Biochemist: A phenylalanine sits on a helix of our target, a virion structural protein from Iapetusvirus, at a site that also takes in a strand. We begin with a 93-residue minibinder.

The target: MSTRKELDQLYSNVRSAVAERGWVPIEVRDPKNGANNFIYTVGLTTLKLPEVVLTGASALSQSSRYLKDFIDALVNGAPFELDVPFTFKVVDSRSDNHNRSSLRRCMLRTLTPESIKEKAYFAVNQKVCLPTHGLVQLILADDQNRLPTEKGYNATLVQPLI

The starting binder: SYEAALSYFIKFANQQIQAAMQDGSIVINNAEETIRLLKYIEKGVDLLEELEEAEEENEEEGSEELEERIEELEEQLDEVIEELQEIEEEILQ

Here is the predicted structure of the unmutated complex.
């Protein structure tokens, strides 16, 4: 049926990217409110890893690089612990000096079943890739090294907890 | 026709989903509206398949029960198309 095939083609671009690359980031944009922006992975469950989401206005200006570097480390066997702050080495994306890096405090935050269902609609939609190993939020520290879950976090660096 | 309407909204939804080739990400614009759009498109495609099946069955063996089912499916499809139009307006504004 042509409408069924046409709809299936819309989803097949994501499936093809996952098949070719193992995983892809999906950027979810709200032009009316950048605080609602997020980026999440599809495909990590095929590697027995949780899918990872970053939220907030900065998610789309820095997040693909932070997310890619972090996910590459996970795929290569870096150990991880949920809900425990850790430090991760990041490259400064605002500099063309690729030798410049810094350590940034972050955490993999577990999500409620309701948040998983709501935010991972495309991933939960069985037409793409069901996240059978869960979904976690990667949260990043502010300039004072505080996470969004901690007192004193810089609220101007919007990173909604989902 | 329902097929033409659904095809239009599938193409409109596809316009909200773009590949960001520089970093290899896939982008979903107007995300809340686009997700709602896809949910209703999926419902509409399911209903259209049911309608086409019921219409074929009614051609072979017409019955009052099948005619009532066809009318119900058409009413549901009309409601889906109306919702899709409302979501489209939200995106375009």
């Amino acid at each position: 049926m042509s409408t069924r095939k046409e709809l299936d083609q819309l989803y097949s671009n994501v499936r093809s990217a996952v098949a070719e690359r193992g995983w892809v980031p999906i950027e979810v944009r709200d032009p009316k409110n950048g605080a609602n922006n997020f980026i999440y992975t599809v495909g990590l469950t095929t590697l027995k890893l949780p899918e990872v989401v970053l939220t907030g206005a900065s998610a789309l200006s820095q997040s693909s690089r932070y997310l890619k570097d972090f996910i590459d480390a996970l795929v290569n066997g870096a150990p991880f612990e949920l809900d425990v702050p850790f430090t991760f080495k990041v490259v400064d994306s605002r500099s063309d000096n690729h030798n410049r890096s810094s350590l940034r405090r972050c955490m993999l935050r577990t999500l409620t079943p309701e948040s998983i269902k709501e935010k991972a609609y495309f991933a939960v939609n069985q037409k793409v890739c069901l996240p059978t190993h869960g979904l976690v939020q990667l949260i990043l520290a502010d300039d004072q090294n505080r996470l969004p879950t901690e007192k004193g976090y810089n609220a101007t660096l919007v990173q909604p907890l989902i | 026709s329902y097929e033409a309407a659904l095809s239009y909204f599938i193409k409109f939804a596809n316009q909200q989903i773009q590949a960001a080739m520089q970093d290899g990400s896939i982008v979903i614009n107007n995300a809340e509206e686009t997700i709602r759009l896809l949910k209703y498109i999926e419902k509409g495609v399911d209903l259209l398949e049911e309608l086409e099946e019921a219409e074929e069955e009614n051609e072979e063996e017409g019955s009052e029960e099948l005619e009532e089912r066809i009318e119900e499916l058409e009413e549901q499809l009309d409601e889906v198309i109306e919702e899709l139009q409302e979501i489209e307006e939200e995106i375009l504004q």

How do they meet?

Structural biologist: Every structure and outcome here comes from a prediction, with nothing measured in an assay. That phenylalanine, Phe122, touches the binder's Ile28 and Leu38. The binder's second strand pairs with target residues Pro25 to Arg29, while its first two helices lie against the target's Arg4, Glu6, Leu7 and Leu10.

Biochemist: What does tryptophan in place of the binder's Leu38 do?

Structural biologist: It ranks worse than the start. Leucine packs against the target's Leu10 and Phe122; tryptophan keeps Leu10 but trades Phe122 for Tyr11 and Val124. Binder Ile17 also loses target Leu10, so the large ring may crowd its neighbors.

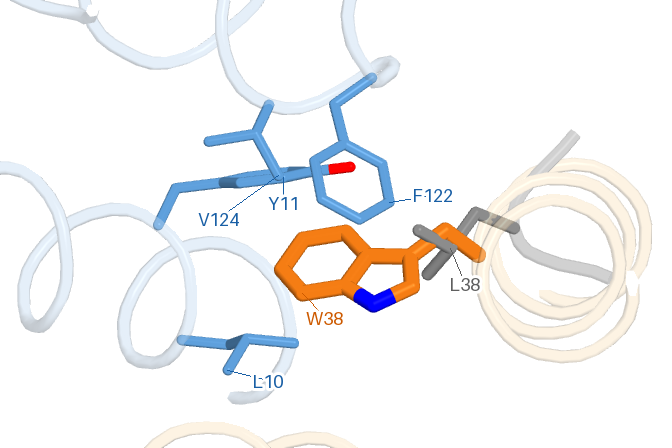
Tryptophan in place of Leu38 near target Leu10, Tyr11 and Phe122, with the old side chain gray, the new orange and target residues blue. Dashes in these pictures mark polar contacts in a single prediction; the text goes by what most predictions agree on, which may be fewer bonds.

Biochemist: And lysine in place of Ile26, glutamine in place of Glu33 and glutamate in place of Leu38?

Structural biologist: Predicted binding is essentially unchanged. Position 26 loses its packing and strand pairing, position 33 loses a salt bridge to target Lys32, and Glu38 hydrogen-bonds to target Tyr11. The pose shifts, and new contacts, including binder Met21 against target Val14, may compensate.

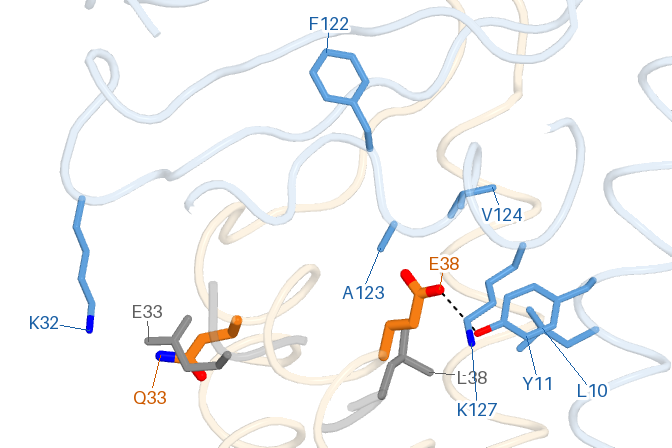
Glutamate in place of Leu38 and glutamine in place of Glu33, with target Tyr11, Lys32 and Phe122.

Biochemist: What about alanine in place of Ile26, with leucine in place of Ile35?

Structural biologist: The modelled interface deteriorates. Ala26 keeps its backbone pairing with target Glu27 but loses Pro25 and the packing on the target's Val14 and Ile26. Position 35 moves from target Tyr121 to Phe122. Lost hydrophobic burial, here without compensation, is a plausible cause, though either edit could be responsible.

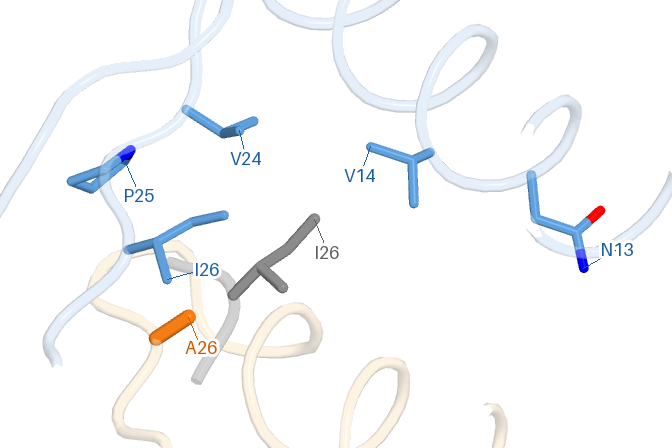
Alanine in place of binder Ile26, with the target's Val14, Pro25 and Ile26.

Biochemist: Suppose we have alanine in place of Met21 and proline in place of Ala31?

Structural biologist: The calculation favors that pair, making it the current lead. Position 21 has no consistent target contact either way. Proline gives up a backbone hydrogen bond to target Arg29 but packs on it as well as Val28. Binder Leu38 and Glu42 now reach target Tyr121, and Lys39 forms a salt bridge with target Glu118. Proline may steady the start of the second helix, but its effect isn't isolated.

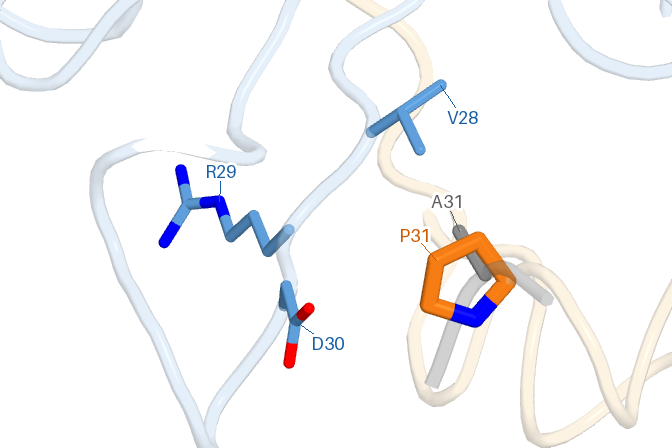
Proline in place of Ala31, with target Val28, Arg29 and Asp30.

Biochemist: On that lead, serine in place of Glu42 and glutamate in place of Asp46?

Structural biologist: The ranking holds about level. Ser42 only grazes target Leu7, giving up hydrogen bonds to Tyr11 and Tyr121 and a salt bridge to Lys127. Position 46 loses its salt bridge to target Arg4. Such polar contacts may gain little over interactions with water.

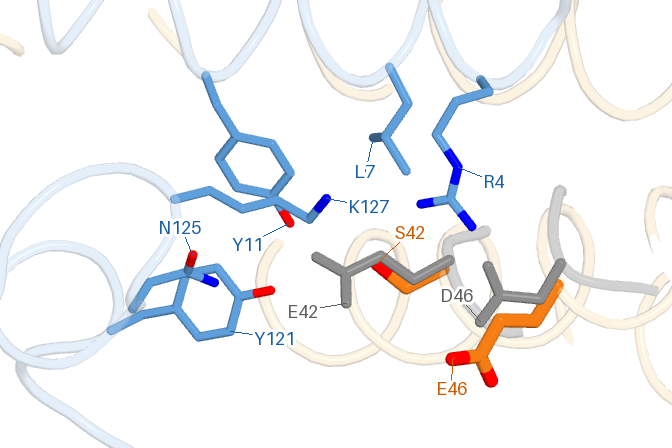
Serine in place of Glu42 and glutamate in place of Asp46, with target Arg4, Tyr11 and Lys127.

Biochemist: And serine in place of Asp46, alone?

Structural biologist: There is no appreciable change in predicted binding. A hydrogen bond replaces the salt bridge to target Arg4, which now pairs with binder Glu42. Position 46 apparently needs no charge.

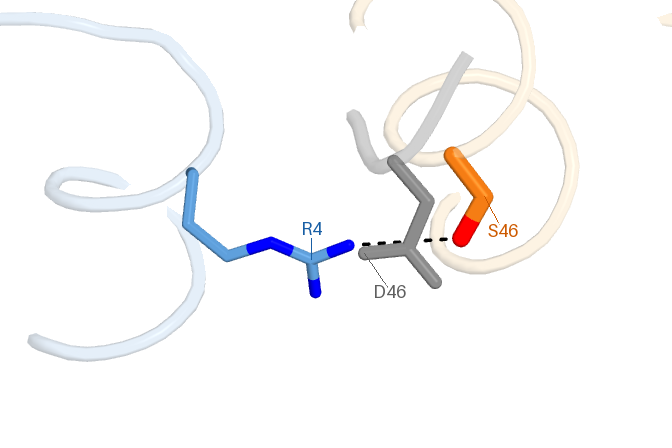
Serine in place of Asp46, with target Arg4.

Biochemist: How about arginine in place of Ile28, tryptophan in place of Glu33 and aspartate in place of Leu48?

Structural biologist: That design ranks far worse, and no reliable pose emerges. In the lead, positions 33 and 48 hardly reach the target, whereas Ile28 packs against its Ile26 and Phe122. A charge in that hydrophobic patch is a likely suspect, though the other edits could contribute.

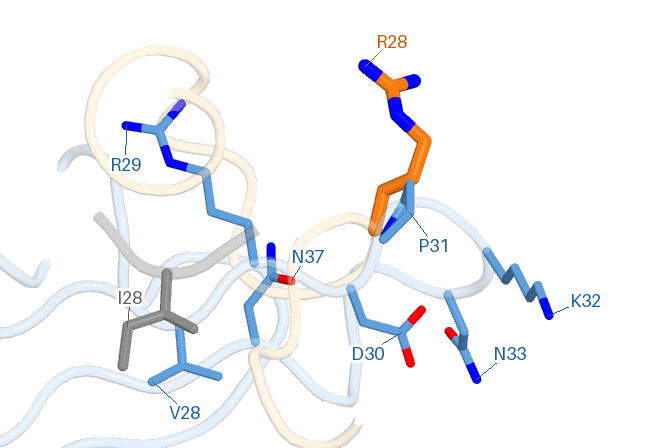
Arginine in place of Ile28, laid onto the earlier design's pose, with target Val28, Arg29 and Asp30.

Biochemist: What of tryptophan in place of Glu3, threonine in place of Ile28 and isoleucine in place of Glu49?

Structural biologist: It is strongly disfavored by the calculation, and its placement is uncertain. Threonine offers target Phe122 less hydrophobic surface, isoleucine cannot keep Glu49's salt bridge to target Arg4, and tryptophan adds bulk beside target Thr3. Any of these might matter.

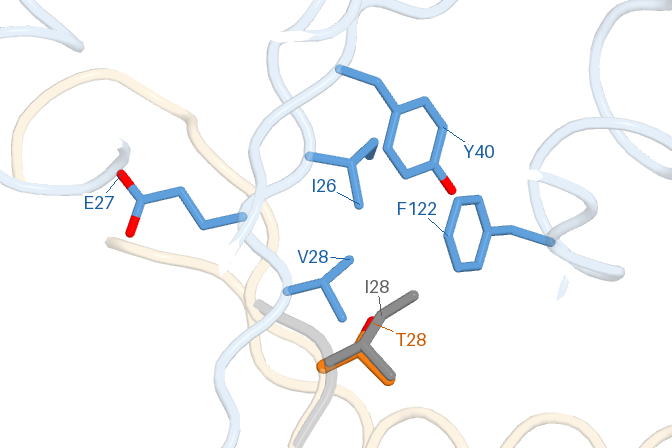
Threonine in place of Ile28, with the target's Ile26, Val28 and Phe122.

Biochemist: And alanine in place of Asp46?

Structural biologist: This design is predicted to bind more tightly and becomes the current lead. Alanine merely brushes target Arg4, and binder Val45 loses target Leu7, so the contacts don't explain the gain. Alanine's preference for helices might, which would fit serine and glutamate, both weaker helix formers, bringing no benefit.

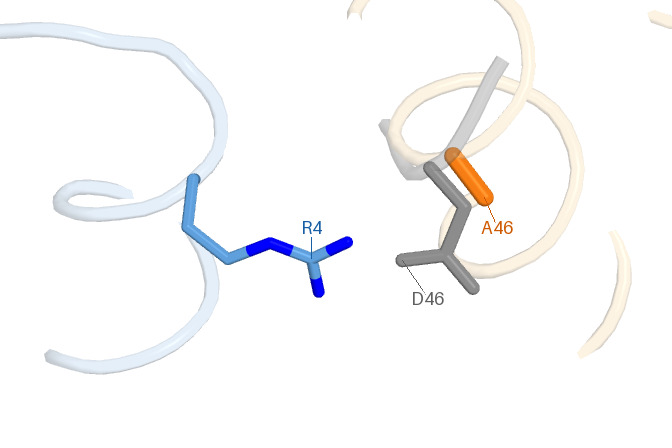
Alanine in place of Asp46, with target Arg4.

Biochemist: With that carried forward, leucine in place of Ile10 and methionine in place of Ile28?

Structural biologist: It ranks about the same. Leu10 in the binder keeps target Glu6 and Leu7 but loses Thr3. Met28 loses the target's Ile26 while retaining Phe122 and the strand pairing. Similar hydrophobic side chains seem acceptable at both positions.

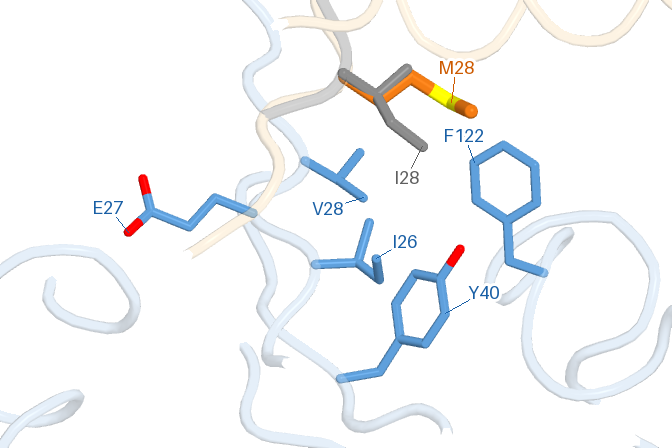
Methionine in place of Ile28, with the target's Ile26, Glu27 and Phe122.

Biochemist: What happens with arginine in place of Ile10, phenylalanine in place of Leu38 and tyrosine in place of Val45?

Structural biologist: Predicted binding is sharply reduced, with no dependable pose. The original residues all pack against the target: Ile10 around Leu7, Leu38 on Leu10 and Tyr121, and Val45 on Thr3 and Arg4. A charge and two aromatic rings may simply not fit there.

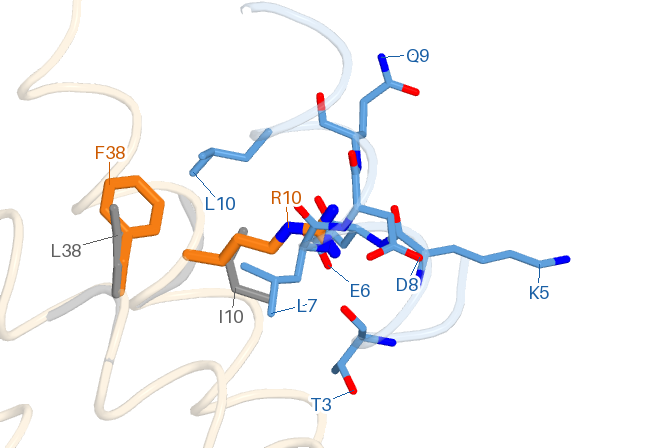
Arginine in place of Ile10 and phenylalanine in place of Leu38, laid onto the earlier design's pose, with target Glu6, Leu7 and Leu10.

Biochemist: And serine in place of Asp23, with aspartate in place of Glu42?

Structural biologist: The modelled interface is neither better nor worse. Serine removes a like-charge encounter with target Glu27, but also a salt bridge to Lys68 and a backbone hydrogen bond to Arg21, so the effects may cancel. Asp42 loses packing on target Leu7 and Tyr11, yet still hydrogen-bonds to both tyrosines, Tyr11 and Tyr121, and pairs with Lys127.

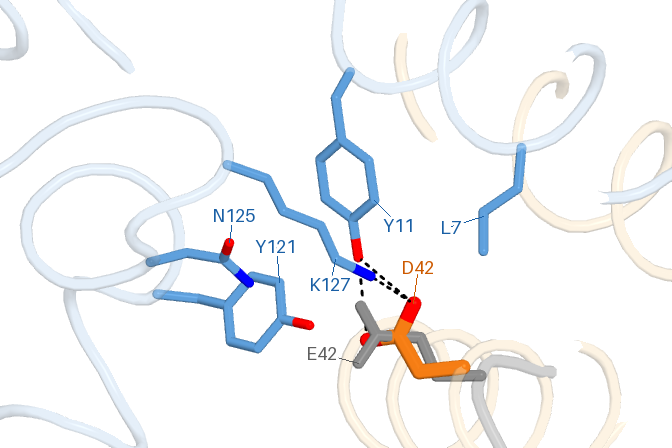
Aspartate in place of Glu42, with target Tyr11, Tyr121 and Lys127.

Biochemist: How does histidine in place of Glu42 fare?

Structural biologist: It is predicted to bind more weakly. Histidine keeps target Leu7 and the hydrogen bond to Tyr11, but loses Tyr121 and rests against Lys127. Binder Lys39 also loses its salt bridge to target Glu118. Since designs with serine or aspartate hold level, the ring's bulk is a likelier problem than the missing charge.

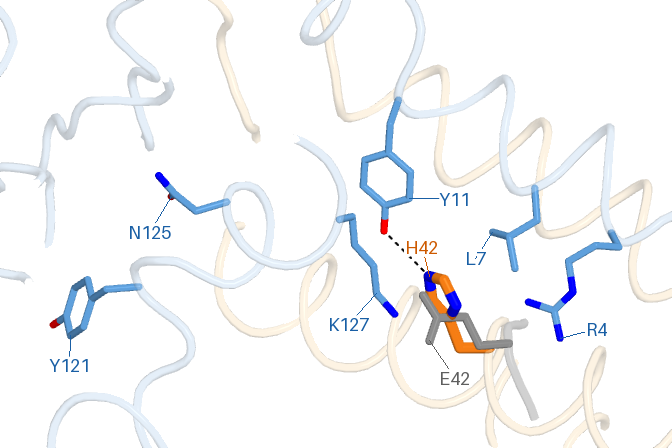
Histidine in place of Glu42, with target Leu7, Tyr11 and Lys127.

Biochemist: What about aspartate in place of Glu3, serine in place of Asp23 and methionine in place of Ile28?

Structural biologist: Predicted binding is improved, and all three edits pass into the current lead. Asp3 makes only slight contact with target Thr3, Ser23 removes the like charge near target Glu27, and Met28 keeps target Phe122 and the strand pairing. The last two also appear in designs that rank level, so the contacts offer no clear explanation.

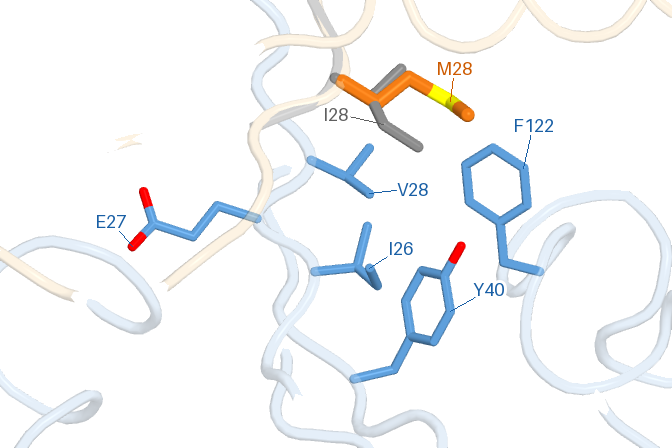
Methionine in place of Ile28, with the target's Glu27, Val28 and Phe122.

Biochemist: From there, leucine in place of Ile10, serine in place of Ala46 and alanine in place of Glu89?

Structural biologist: The calculation shows no real preference. Position 10 again loses target Thr3, which now hydrogen-bonds to binder Asp3, and Ser46 hydrogen-bonds to target Arg4. Position 89, on the third helix, has no lasting target contact. Lost packing on target Leu10 and Phe122 may offset the polar gains.

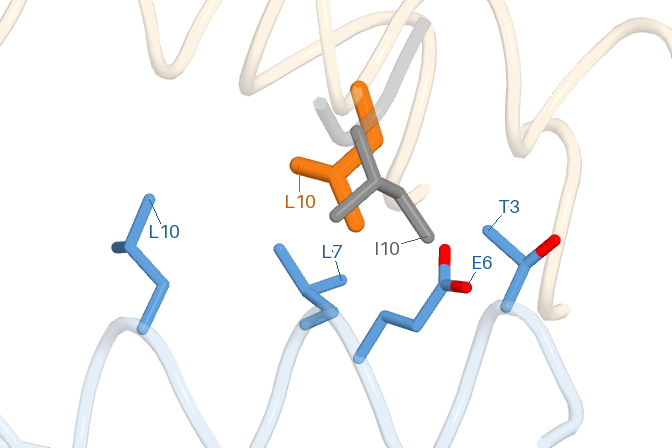
Leucine in place of Ile10, with target Thr3, Glu6 and Leu7.

Biochemist: And leucine in place of Lys11, threonine in place of Ile26 and alanine in place of Leu38?

Structural biologist: The modelled interface deteriorates badly, leaving no trustworthy pose. Lys11 only skims target Glu6, but the other edits shrink side chains covering the target's Val14, Ile26, Leu10 and Tyr121. That could remove too much packing, although the earlier lysine and glutamate design shows these positions can change together.

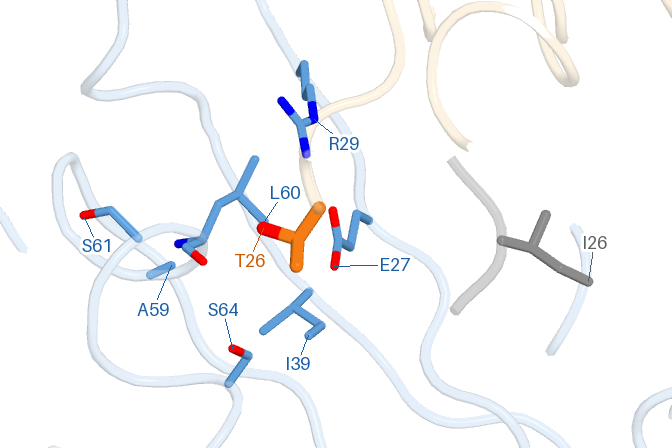
Threonine in place of Ile26, laid onto the earlier design's pose, with target Glu27, Arg29 and Ile39.

Biochemist: What about leucine in place of Glu42, with lysine in place of Glu52?

Structural biologist: It ranks far worse, and the model cannot place it with confidence. Leucine can neither hydrogen-bond to target Tyr11 nor pair with Lys127, and may be too bulky for those polar surroundings. Glu52 has no regular target contact, but its charge reversal could also contribute.

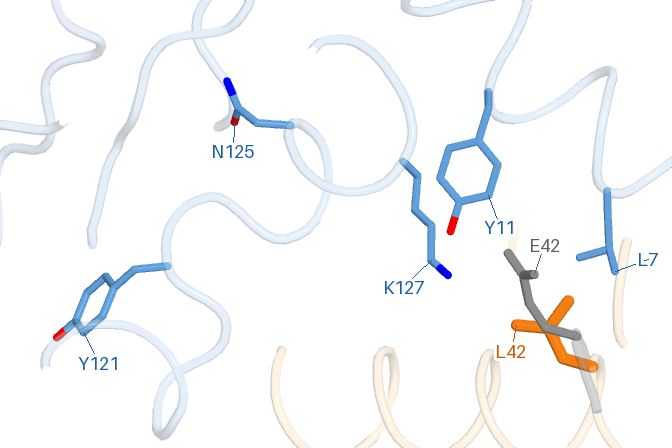
Leucine in place of Glu42, with target Tyr11, Tyr121 and Lys127.

Biochemist: Which design is best overall?

Structural biologist: The one carrying Asp3, Ala21, Ser23, Met28, Pro31 and Ala46. It ranks far better than the start, with a confidently predicted interface.

Its sequence: SYDAALSYFIKFANQQIQAAAQSGSIVMNNPEETIRLLKYIEKGVALLEELEEAEEENEEEGSEELEERIEELEEQLDEVIEELQEIEEEILQ

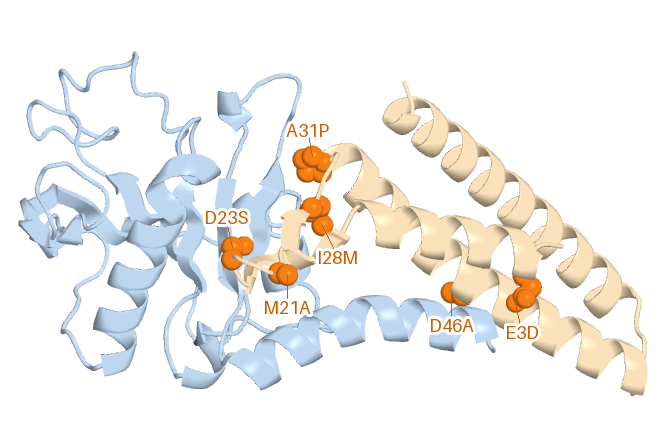
The final complex, with the target pale blue, the binder pale orange and side chains that differ from the start as orange spheres.

Biochemist: So what does this target want from a binder?

Structural biologist: The predictions favor a strand paired with the target's Pro25 to Arg29, with isoleucine at binder position 26 covering target Val14, and isoleucine or methionine at 28 against Phe122. They favor medium-sized aliphatic side chains at binder positions 10, 38 and 45, over the target's Leu7, Leu10 and Tyr121, and proline at 31 as part of a pair of edits.

Binder position 42 suits an acidic or small polar residue near target Tyr11 and Lys127. In the best design, Lys39 and Glu49 pair with target Glu118 and Arg4, yet position 46 does best as alanine, without a salt bridge.

Avoid tryptophan at binder position 38 and histidine at 42, each disfavored alone. On the weaker evidence of combined edits, also avoid arginine at 10, alanine or threonine at 26, arginine or threonine at 28, and leucine at 42.